The target is a site-specific adenine DNA-methyltransferase from Priestia, possibly one domain of it. Everything said here about structure and binding comes from computational prediction; nothing was measured.

Target sequence: MNKQLMTNLVNTLTKYKDGTGEHDRAIFETFLYGVFDEKNRNYTVIQHLPLLAEVLAEKKRVDLVDDITFANHNAAHELDVHLRELKY

Starting nanobody, numbered sequentially along the chain: QVQLQESGGGLVQPGGSLRLSCAASGLTFRLNAMGWFRQAPGKEREFVAMIGGILGSTDYADSVKGRFTISRDNGKNTVYLQMDSLKPEDTAVYYCAAVTPVIDPSDNFVPQYSWGQGTQVTVSS

Predicted starting complex, target first:
């Protein structure tokens, strides 16, 4: 997992959370659970949470941590710890 | 591979009801948004209804609100469309859809749509 791919993930989450299109909410939920669900091993995002915290801070989207709690509360808690270390 | 099989279409009188079903395989059903689209002759495919996976949030096209209800049974990997108060304008081929997150060749996270073959609904006297 590199910074550009993590940035692309955050951009996609932002697009569908903030979107006004038909069914954007359902698509957002699909990405949120498809990427962060502890039992879904299709992606390595949860192995790179310090990088995700950095990207969330840079994009000013730390609000997404609350959404991640619904999919994986341990990942969301670990993100909050890293964001505090970045003085957020 | 994602496979979607619709059933339940048919001929019905105006004011009548039908229930469409879509059996899904090749995906982690409980996590994926599922939906229905329709295409009438000479028209583009249009959104009808969508249901989210875990939270089960529903969205409907304005033309079907109050008449159609989308639901899912995660134990049977099946999504349903209950269609009440049917009108001739509802006549179309109805397609089941599943949304899967994928990484495209440009390293973007994008929704991938998978489609069934469709089931015909005809509302006519």
């Amino acid at each position: 997992m590199n910074k550009q791919l993590m940035t692309n993930l955050v951009n996609t989450l932002t697009k569908y959370k903030d979107g006004t299109g038909e069914h954007d909410r359902a698509i957002f939920e699909t990405f949120l659970y498809g990427v962060f669900d502890e039992k879904n091993r299709n992606y390595t995002v949860i192995q790179h949470l310090p990088l995700l915290a950095e990207v969330l801070a840079e994009k000013k989207r730390v609000d997404l941590v609350d959404d991640i709690t619904f999919a994986n509360h341990n990942a969301a808690h670990e993100l909050d710890v890293h964001l505090r270390e970045l003085k957020y | 591979q994602v496979q979607l099989q619709e059933s339940g279409g048919g001929l019905v009188q105006p004011g009548g009801s039908l229930r469409l079903s879509c059996a899904a395989s090749g995906l982690t059903f409980r996590l994926n948004a599922m939906g229905w689209f329709r295409q009438a002759p000479g028209k583009e495919r249009e959104f009808v209804a969508m249901i989210g996976g875990i939270l089960g949030s529903t969205d409907y096209a304005d033309s079907v609100k109050g008449r159609f209800t989308i639901s899912r049974d995660n134990g049977k990997n099946t999504v349903y469309l209950q269609m009440d108060s049917l009108k001739p304008e509802d006549t179309a081929v109805y397609y089941c859809a599943a949304v899967t997150p994928v990484i495209d060749p440009s390293d973007n996270f994008v929704p991938q749509y998978s489609w069934g073959q469709g089931t015909q609904v005809t509302v006519s006297s």

### Design 1: L31K/F109W

L31K lies in CDR1 and F109W in CDR3. Predicted affinity increased, and this design became the reference. L31 had rested against target N40; K31 formed a salt bridge with target D37 instead, while the binder's own R30 lost its salt bridge to that residue. F109 already sat among target L5, N8, L9, T12, F31 and Y43. W109 kept those contacts, added V35 and V45, and its side chain hydrogen-bonded to the backbone of L5. The larger aromatic surface probably suited this mostly nonpolar pocket, though the two mutations were not separated.

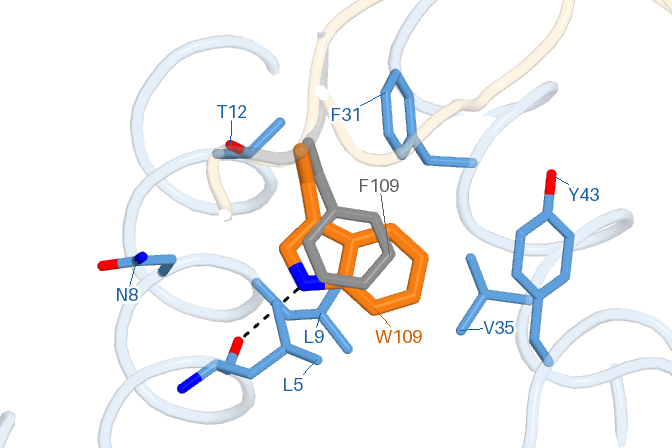
Close-up of F109W, with the old side chain in gray, the new one in orange and target residues L5, N8, L9, T12, F31, V35 and Y43 in blue. Throughout, dashed lines are the polar contacts of just the one model drawn; the text goes by what most predictions agree on, which may be fewer bonds.

### Design 2: I103Y/N108I

Both mutations fall in CDR3. Predicted affinity decreased sharply, so the reference stayed as it was. I103 had packed against target L5, but Y103 held no lasting contact. I108 did gain L5 and L9, where N108 had only grazed N8. Elsewhere, binder P101 lost its contact and backbone hydrogen bond with target Y43, and L55 lost Y33. A plausible reading is that the new greasy contact at 108 did not repay what was lost around it.

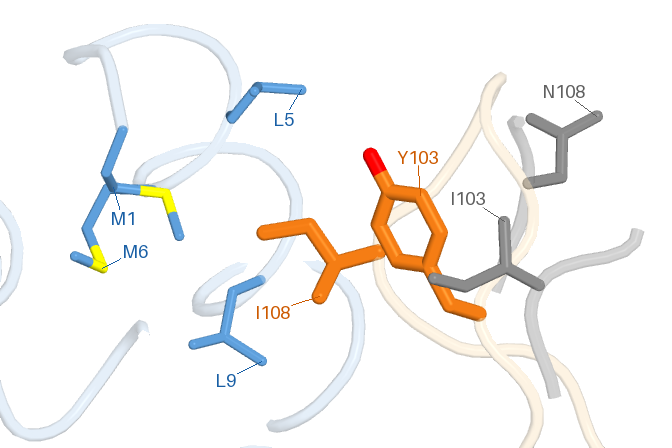
Close-up of I103Y and N108I, with the old binder laid onto the new pose and target residues M1, L5, M6 and L9 shown.

### Design 3: S57R/P101V

S57R is in CDR2 and P101V in CDR3. The pair lowered predicted affinity, and the reference was kept. S57 had hydrogen-bonded to target E29; R57 made only marginal contact with E29 and R25. P101 had touched target T30, F31 and Y43, with a backbone hydrogen bond to Y43. V101 kept T30 and F31 but lost Y43 entirely. The positive charge of target R25 may have made arginine a poor guest at 57, but either mutation could account for the decrease.

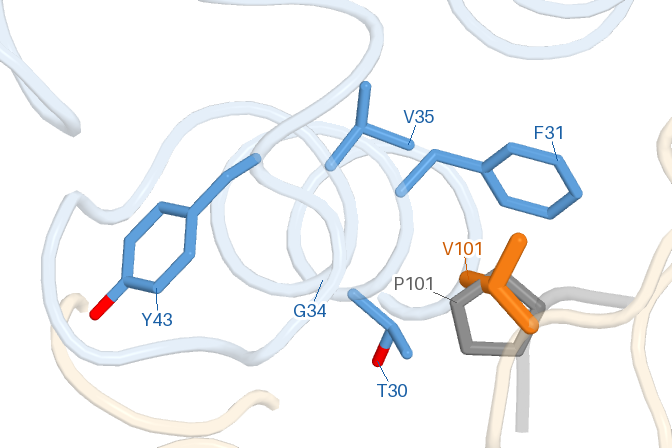
Close-up of P101V with target residues T30, F31, G34, V35 and Y43.

### Design 4: M50V/W109Y

Here a CDR2 mutation, M50V, was joined to W109Y in CDR3. Predicted affinity fell by a large margin; the reference did not change. M50 had touched target H23 and A26, and the shorter V50 reached only A26. Y109 still touched L5, N8, L9, T12 and F31, and kept its backbone hydrogen bond to T12. It lost V35, Y43, V45 and the side-chain hydrogen bond to the backbone of L5. Tyrosine is aromatic but smaller than tryptophan, so it probably filled the pocket less completely.

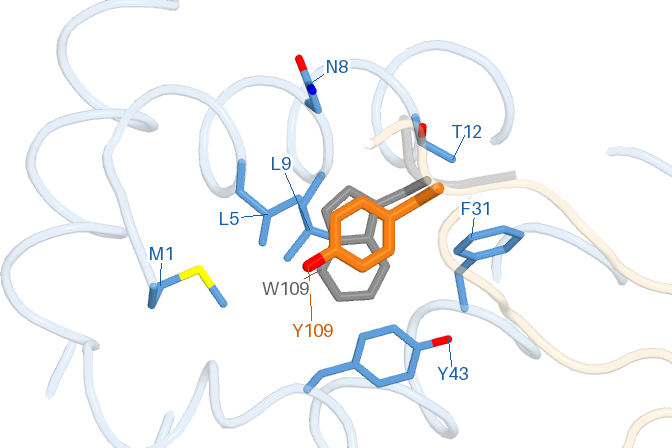
Close-up of W109Y with target residues M1, L5, N8, L9, T12, F31 and Y43.

### Design 5: M50I/D59E

Both mutations sit in CDR2. Predicted affinity was essentially unchanged, and the reference was retained. I50 preserved the contacts of M50 with target H23 and A26, as might be expected from one nonpolar side chain replacing another. D59 had only brushed E22 and H23, whereas the longer E59 packed against both and hydrogen-bonded to the backbone of H23, D24 and R25. The contacts do not explain why these additions brought no predicted gain, although binder F37 did lose H23.

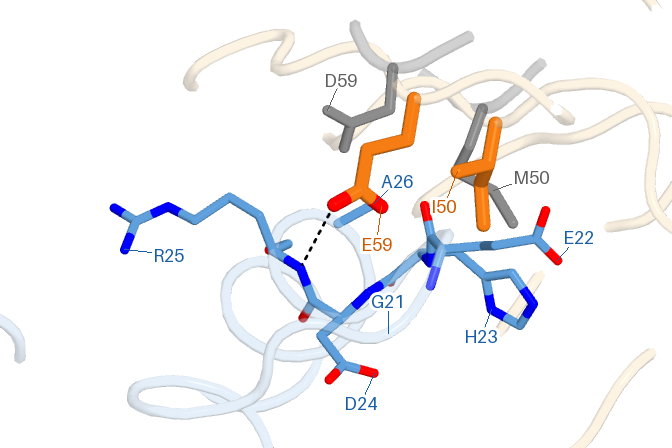
Close-up of M50I and D59E with target residues G21, E22, H23, D24, R25 and A26.

### Design 6: M50N/Y113W

M50N is in CDR2, Y113W in CDR3. Predicted affinity decreased, leaving the reference in place. N50 made only faint contact with target E22, H23 and A26, where M50 had packed firmly on H23 and A26. Y113 had hydrogen-bonded to H23; W113 lay against that residue without the bond. A short polar side chain seems a weak substitute for methionine's nonpolar reach, but the loss at 113 may have mattered as well.

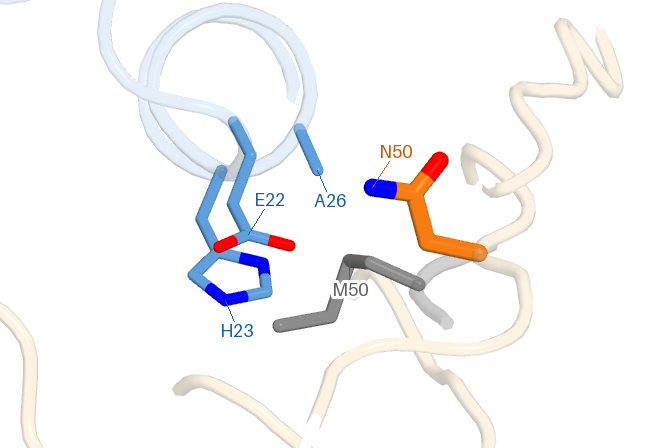
Close-up of M50N with target residues E22, H23 and A26.

### Design 7: W109F/P111Y

Both of these are CDR3 mutations. The result was a large decrease in predicted affinity, and the reference stood. Y111 touched the same target residues as P111 had: Y16, I27 and F31. F109 kept L5, N8, L9, T12 and F31, but lost V35, Y43, V45, the side-chain bond to the backbone of L5 and the backbone bond to T12. The contacts therefore point towards the smaller ring at 109, without proving that P111Y was harmless.

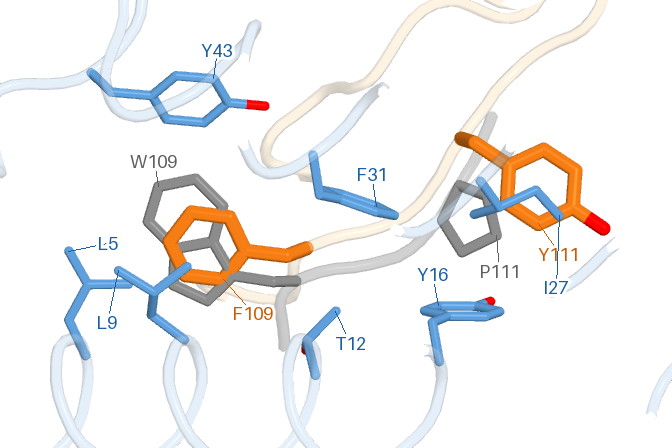
Close-up of W109F and P111Y with target residues L5, L9, T12, Y16, I27, F31 and Y43.

### Design 8: L55N/P101R

L55N belongs to CDR2 and P101R to CDR3. Predicted affinity decreased greatly: the model could not settle on a reliable binding arrangement. The reference was unchanged. Before the mutations, L55 had packed on target E29 and Y33, and P101 on T30, F31 and Y43. With no trustworthy pose, new contacts cannot be read. A long, charged arginine may fit badly beside F31 and Y43, but this design cannot separate that from the effect of L55N.

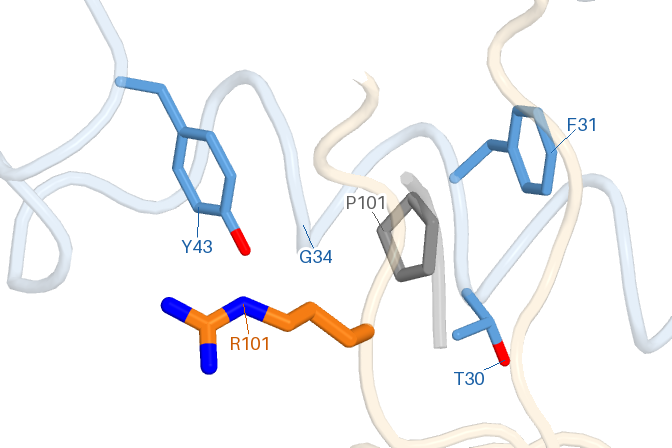
Close-up of P101R with target residues T30, F31, G34 and Y43.

### Design 9: K31L/L55H

K31L, in CDR1, restored the starting residue, and L55H changed CDR2. Predicted affinity increased, so this design became the new reference. K31 gave up its salt bridge with target D37, but binder R30 took that partner back, while L31 packed against Y33 and D37. H55 kept Y33 and lost E29. Binder D59 also gained contact with H23. Perhaps R30 could satisfy the charge on D37, freeing position 31 for nonpolar contact; the share owed to L55H is unknown.

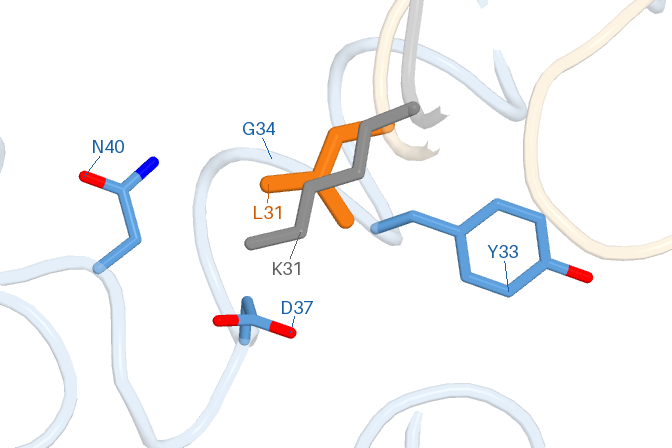
Close-up of K31L with target residues Y33, G34, D37 and N40.

### Design 10: N32T/S106N

N32T is in CDR1 and S106N in CDR3. Predicted affinity increased again, and the reference moved to this design. Neither mutation made a notable contact of its own: T32 grazed target T30 just as N32 had, and position 106 stayed without a steady partner. Nearby, binder V99 gained a backbone hydrogen bond to T30, and P101 reached V35. Those changes fit the gain, but the contacts do not show how the mutations caused them.

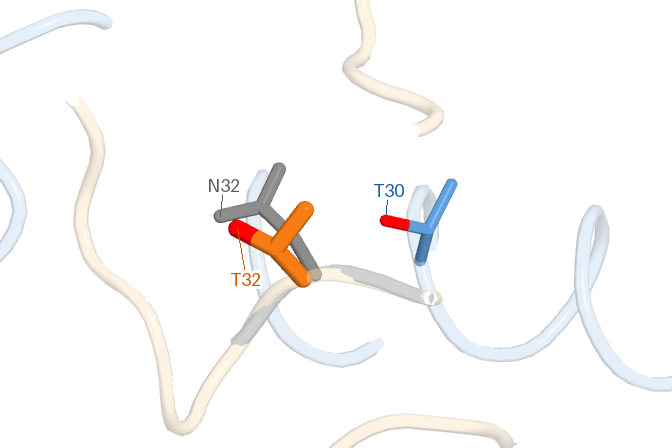
Close-up of N32T with target residue T30.

### Design 11: T32R/P111G

T32R altered CDR1 and P111G altered CDR3. Predicted affinity dropped steeply, and the reference was kept. R32 still only skimmed target T30. P111 had packed on Y16, I27 and F31, while G111 barely met F31. Binder R30 also came near target K39, a like charge, and V99 lost its backbone bond to T30. Glycine has no side chain to fill the space proline had occupied, a likely contributor to the decrease.

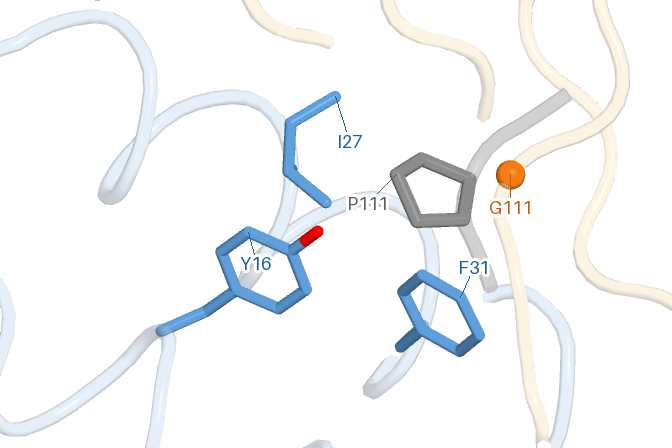
Close-up of P111G with target residues Y16, I27 and F31.

### Design 12: G53R/Y113Q

This design paired G53R in CDR2 with Y113Q in CDR3. Predicted affinity decreased by a wide margin; the reference remained. R53 packed on target Y33 and formed a salt bridge with D37. Q113, however, had no steady contact, whereas Y113 had hydrogen-bonded to H23. Binder L31 lost Y33, D59 lost H23, and V99 lost its backbone bond to T30. The new salt bridge apparently did not offset these losses, perhaps because R30 already paired with D37.

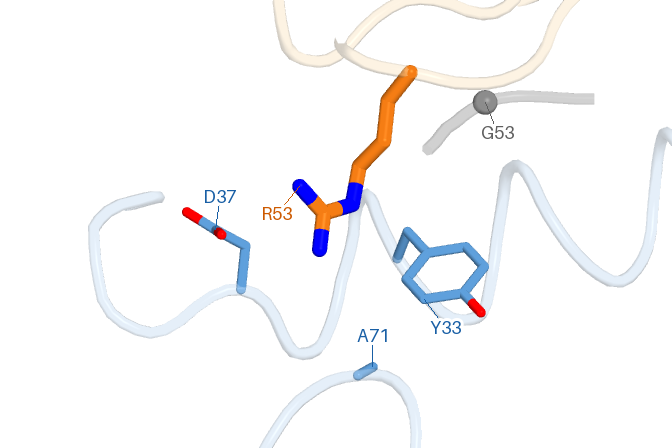
Close-up of G53R with target residues Y33, D37 and A71.

### Design 13: H55L/W109F

H55L in CDR2 and W109F in CDR3 both restored starting residues. Predicted affinity fell heavily, and the reference was not replaced. L55 packed on target E29 and Y33, more contact than H55 had made. F109 kept L5, L9, T12, F31, Y43 and its backbone bond to T12, but lost N8, V35, V45 and the side-chain bond to the backbone of L5. The smaller aromatic ring is again a reasonable suspect, since position 55 gained contact.

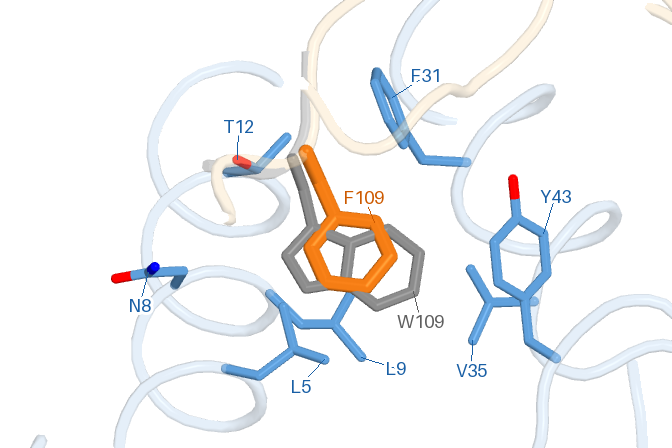
Close-up of W109F with target residues L5, N8, L9, T12, F31, V35 and Y43.

### Design 14: V99I/P101R

These mutations lie close together in CDR3. Predicted affinity decreased strongly, so the reference held. V99 had packed on target T30 and bonded to it through its backbone; I99 moved to I27 and lost both interactions. R101 touched F31 and G34, but gave up T30, V35, Y43 and the backbone bond to Y43. Binder W109 lost V35 and Y43 too. Arginine's length and charge probably disturbed this largely nonpolar neighborhood, though V99I may have contributed.

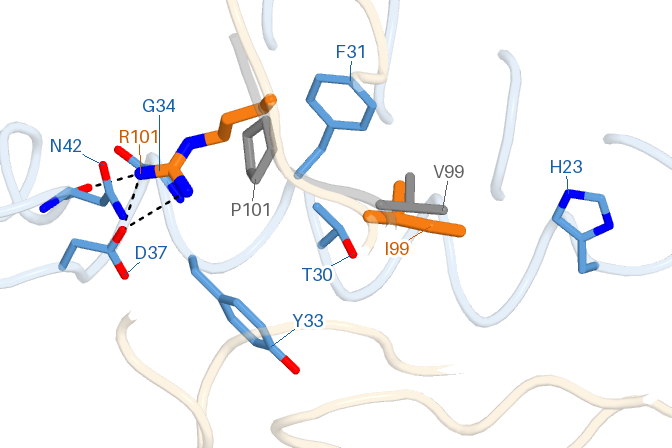
Close-up of V99I and P101R with target residues H23, T30, F31, Y33, G34, D37 and N42.

### Design 15: W109F/P111L

Both mutations are in CDR3. Predicted affinity decreased by a large amount, with no dependable placement of the binder, and the reference was unchanged. Until then W109 had filled the pocket around target L5, L9, F31, V35 and V45, and P111 had packed on Y16, I27 and F31. Leucine is nonpolar like proline, so polarity alone would not explain the failure. Without a reliable pose, the contacts cannot say which mutation mattered more.

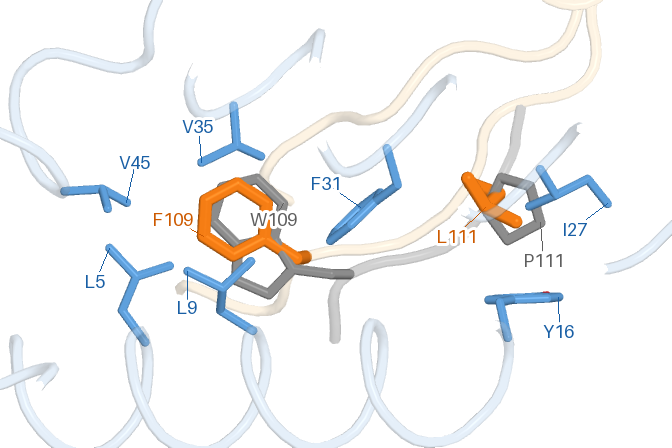
Close-up of W109F and P111L with target residues L5, L9, Y16, I27, F31, V35 and V45.

### Design 16: M50Q/Y113W

M50Q is a CDR2 mutation and Y113W a CDR3 one. Predicted affinity decreased markedly, and the reference stayed. Q50 hydrogen-bonded to target H23 but lost the packing of M50 on H23 and A26. W113 packed on H23 in place of the hydrogen bond made by Y113. Binder S57 lost its bond to E29, D59 lost H23, and V99 lost its backbone bond to T30. Exchanging nonpolar packing for a polar contact at 50 may have been unfavorable.

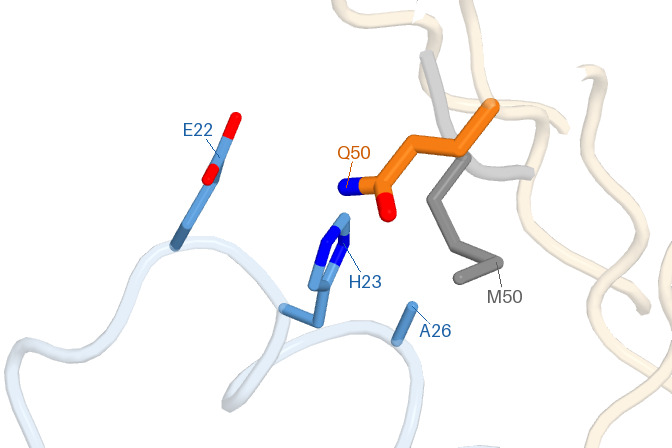
Close-up of M50Q with target residues E22, H23 and A26.

### The best design

The best design overall was Design 10, which carries N32T, L55H, S106N and F109W relative to the start. Its predicted affinity was far higher than that of the starting nanobody.

Final sequence: QVQLQESGGGLVQPGGSLRLSCAASGLTFRLTAMGWFRQAPGKEREFVAMIGGIHGSTDYADSVKGRFTISRDNGKNTVYLQMDSLKPEDTAVYYCAAVTPVIDPNDNWVPQYSWGQGTQVTVSS

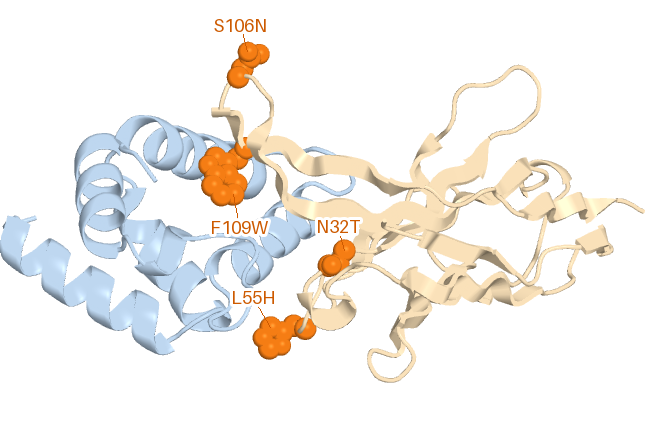
The whole final complex, with the target in pale blue, the binder in pale orange and the side chains that differ from the start as orange spheres.

### What this target wants from a binder

The predictions favor a CDR3-centered interface with tryptophan at 109, set among target L5, L9, F31, V35 and V45. Phenylalanine and tyrosine there always accompanied large decreases, though always alongside another mutation. Proline is favored at 101 and 111. Valine or arginine at 101 cost contact with Y43 wherever a pose could be read, and glycine, leucine and tyrosine at 111 all appeared in weaker predicted designs, even though tyrosine kept proline's contacts.

Near target H23 and A26, the predictions favor a nonpolar side chain at 50: methionine, or perhaps isoleucine, over asparagine or glutamine. Tyrosine at 113 is favored for its hydrogen bond to H23; tryptophan and glutamine both lost it. Serine at 57 offers a hydrogen bond to E29 that arginine did not reproduce.

Around target D37, one positive charge from R30 appears sufficient, leaving L31 to pack on Y33 and N40. Lysine at 31 also appeared in an improved design, so this preference is tentative, as is histidine at 55. The gains with T32 and N106 remain unexplained by direct contacts. Above all, the predictions advise against shrinking the aromatic at 109, placing arginine at 101, or judging a mutation by its new contacts alone: several designs gained a contact and still lost predicted affinity.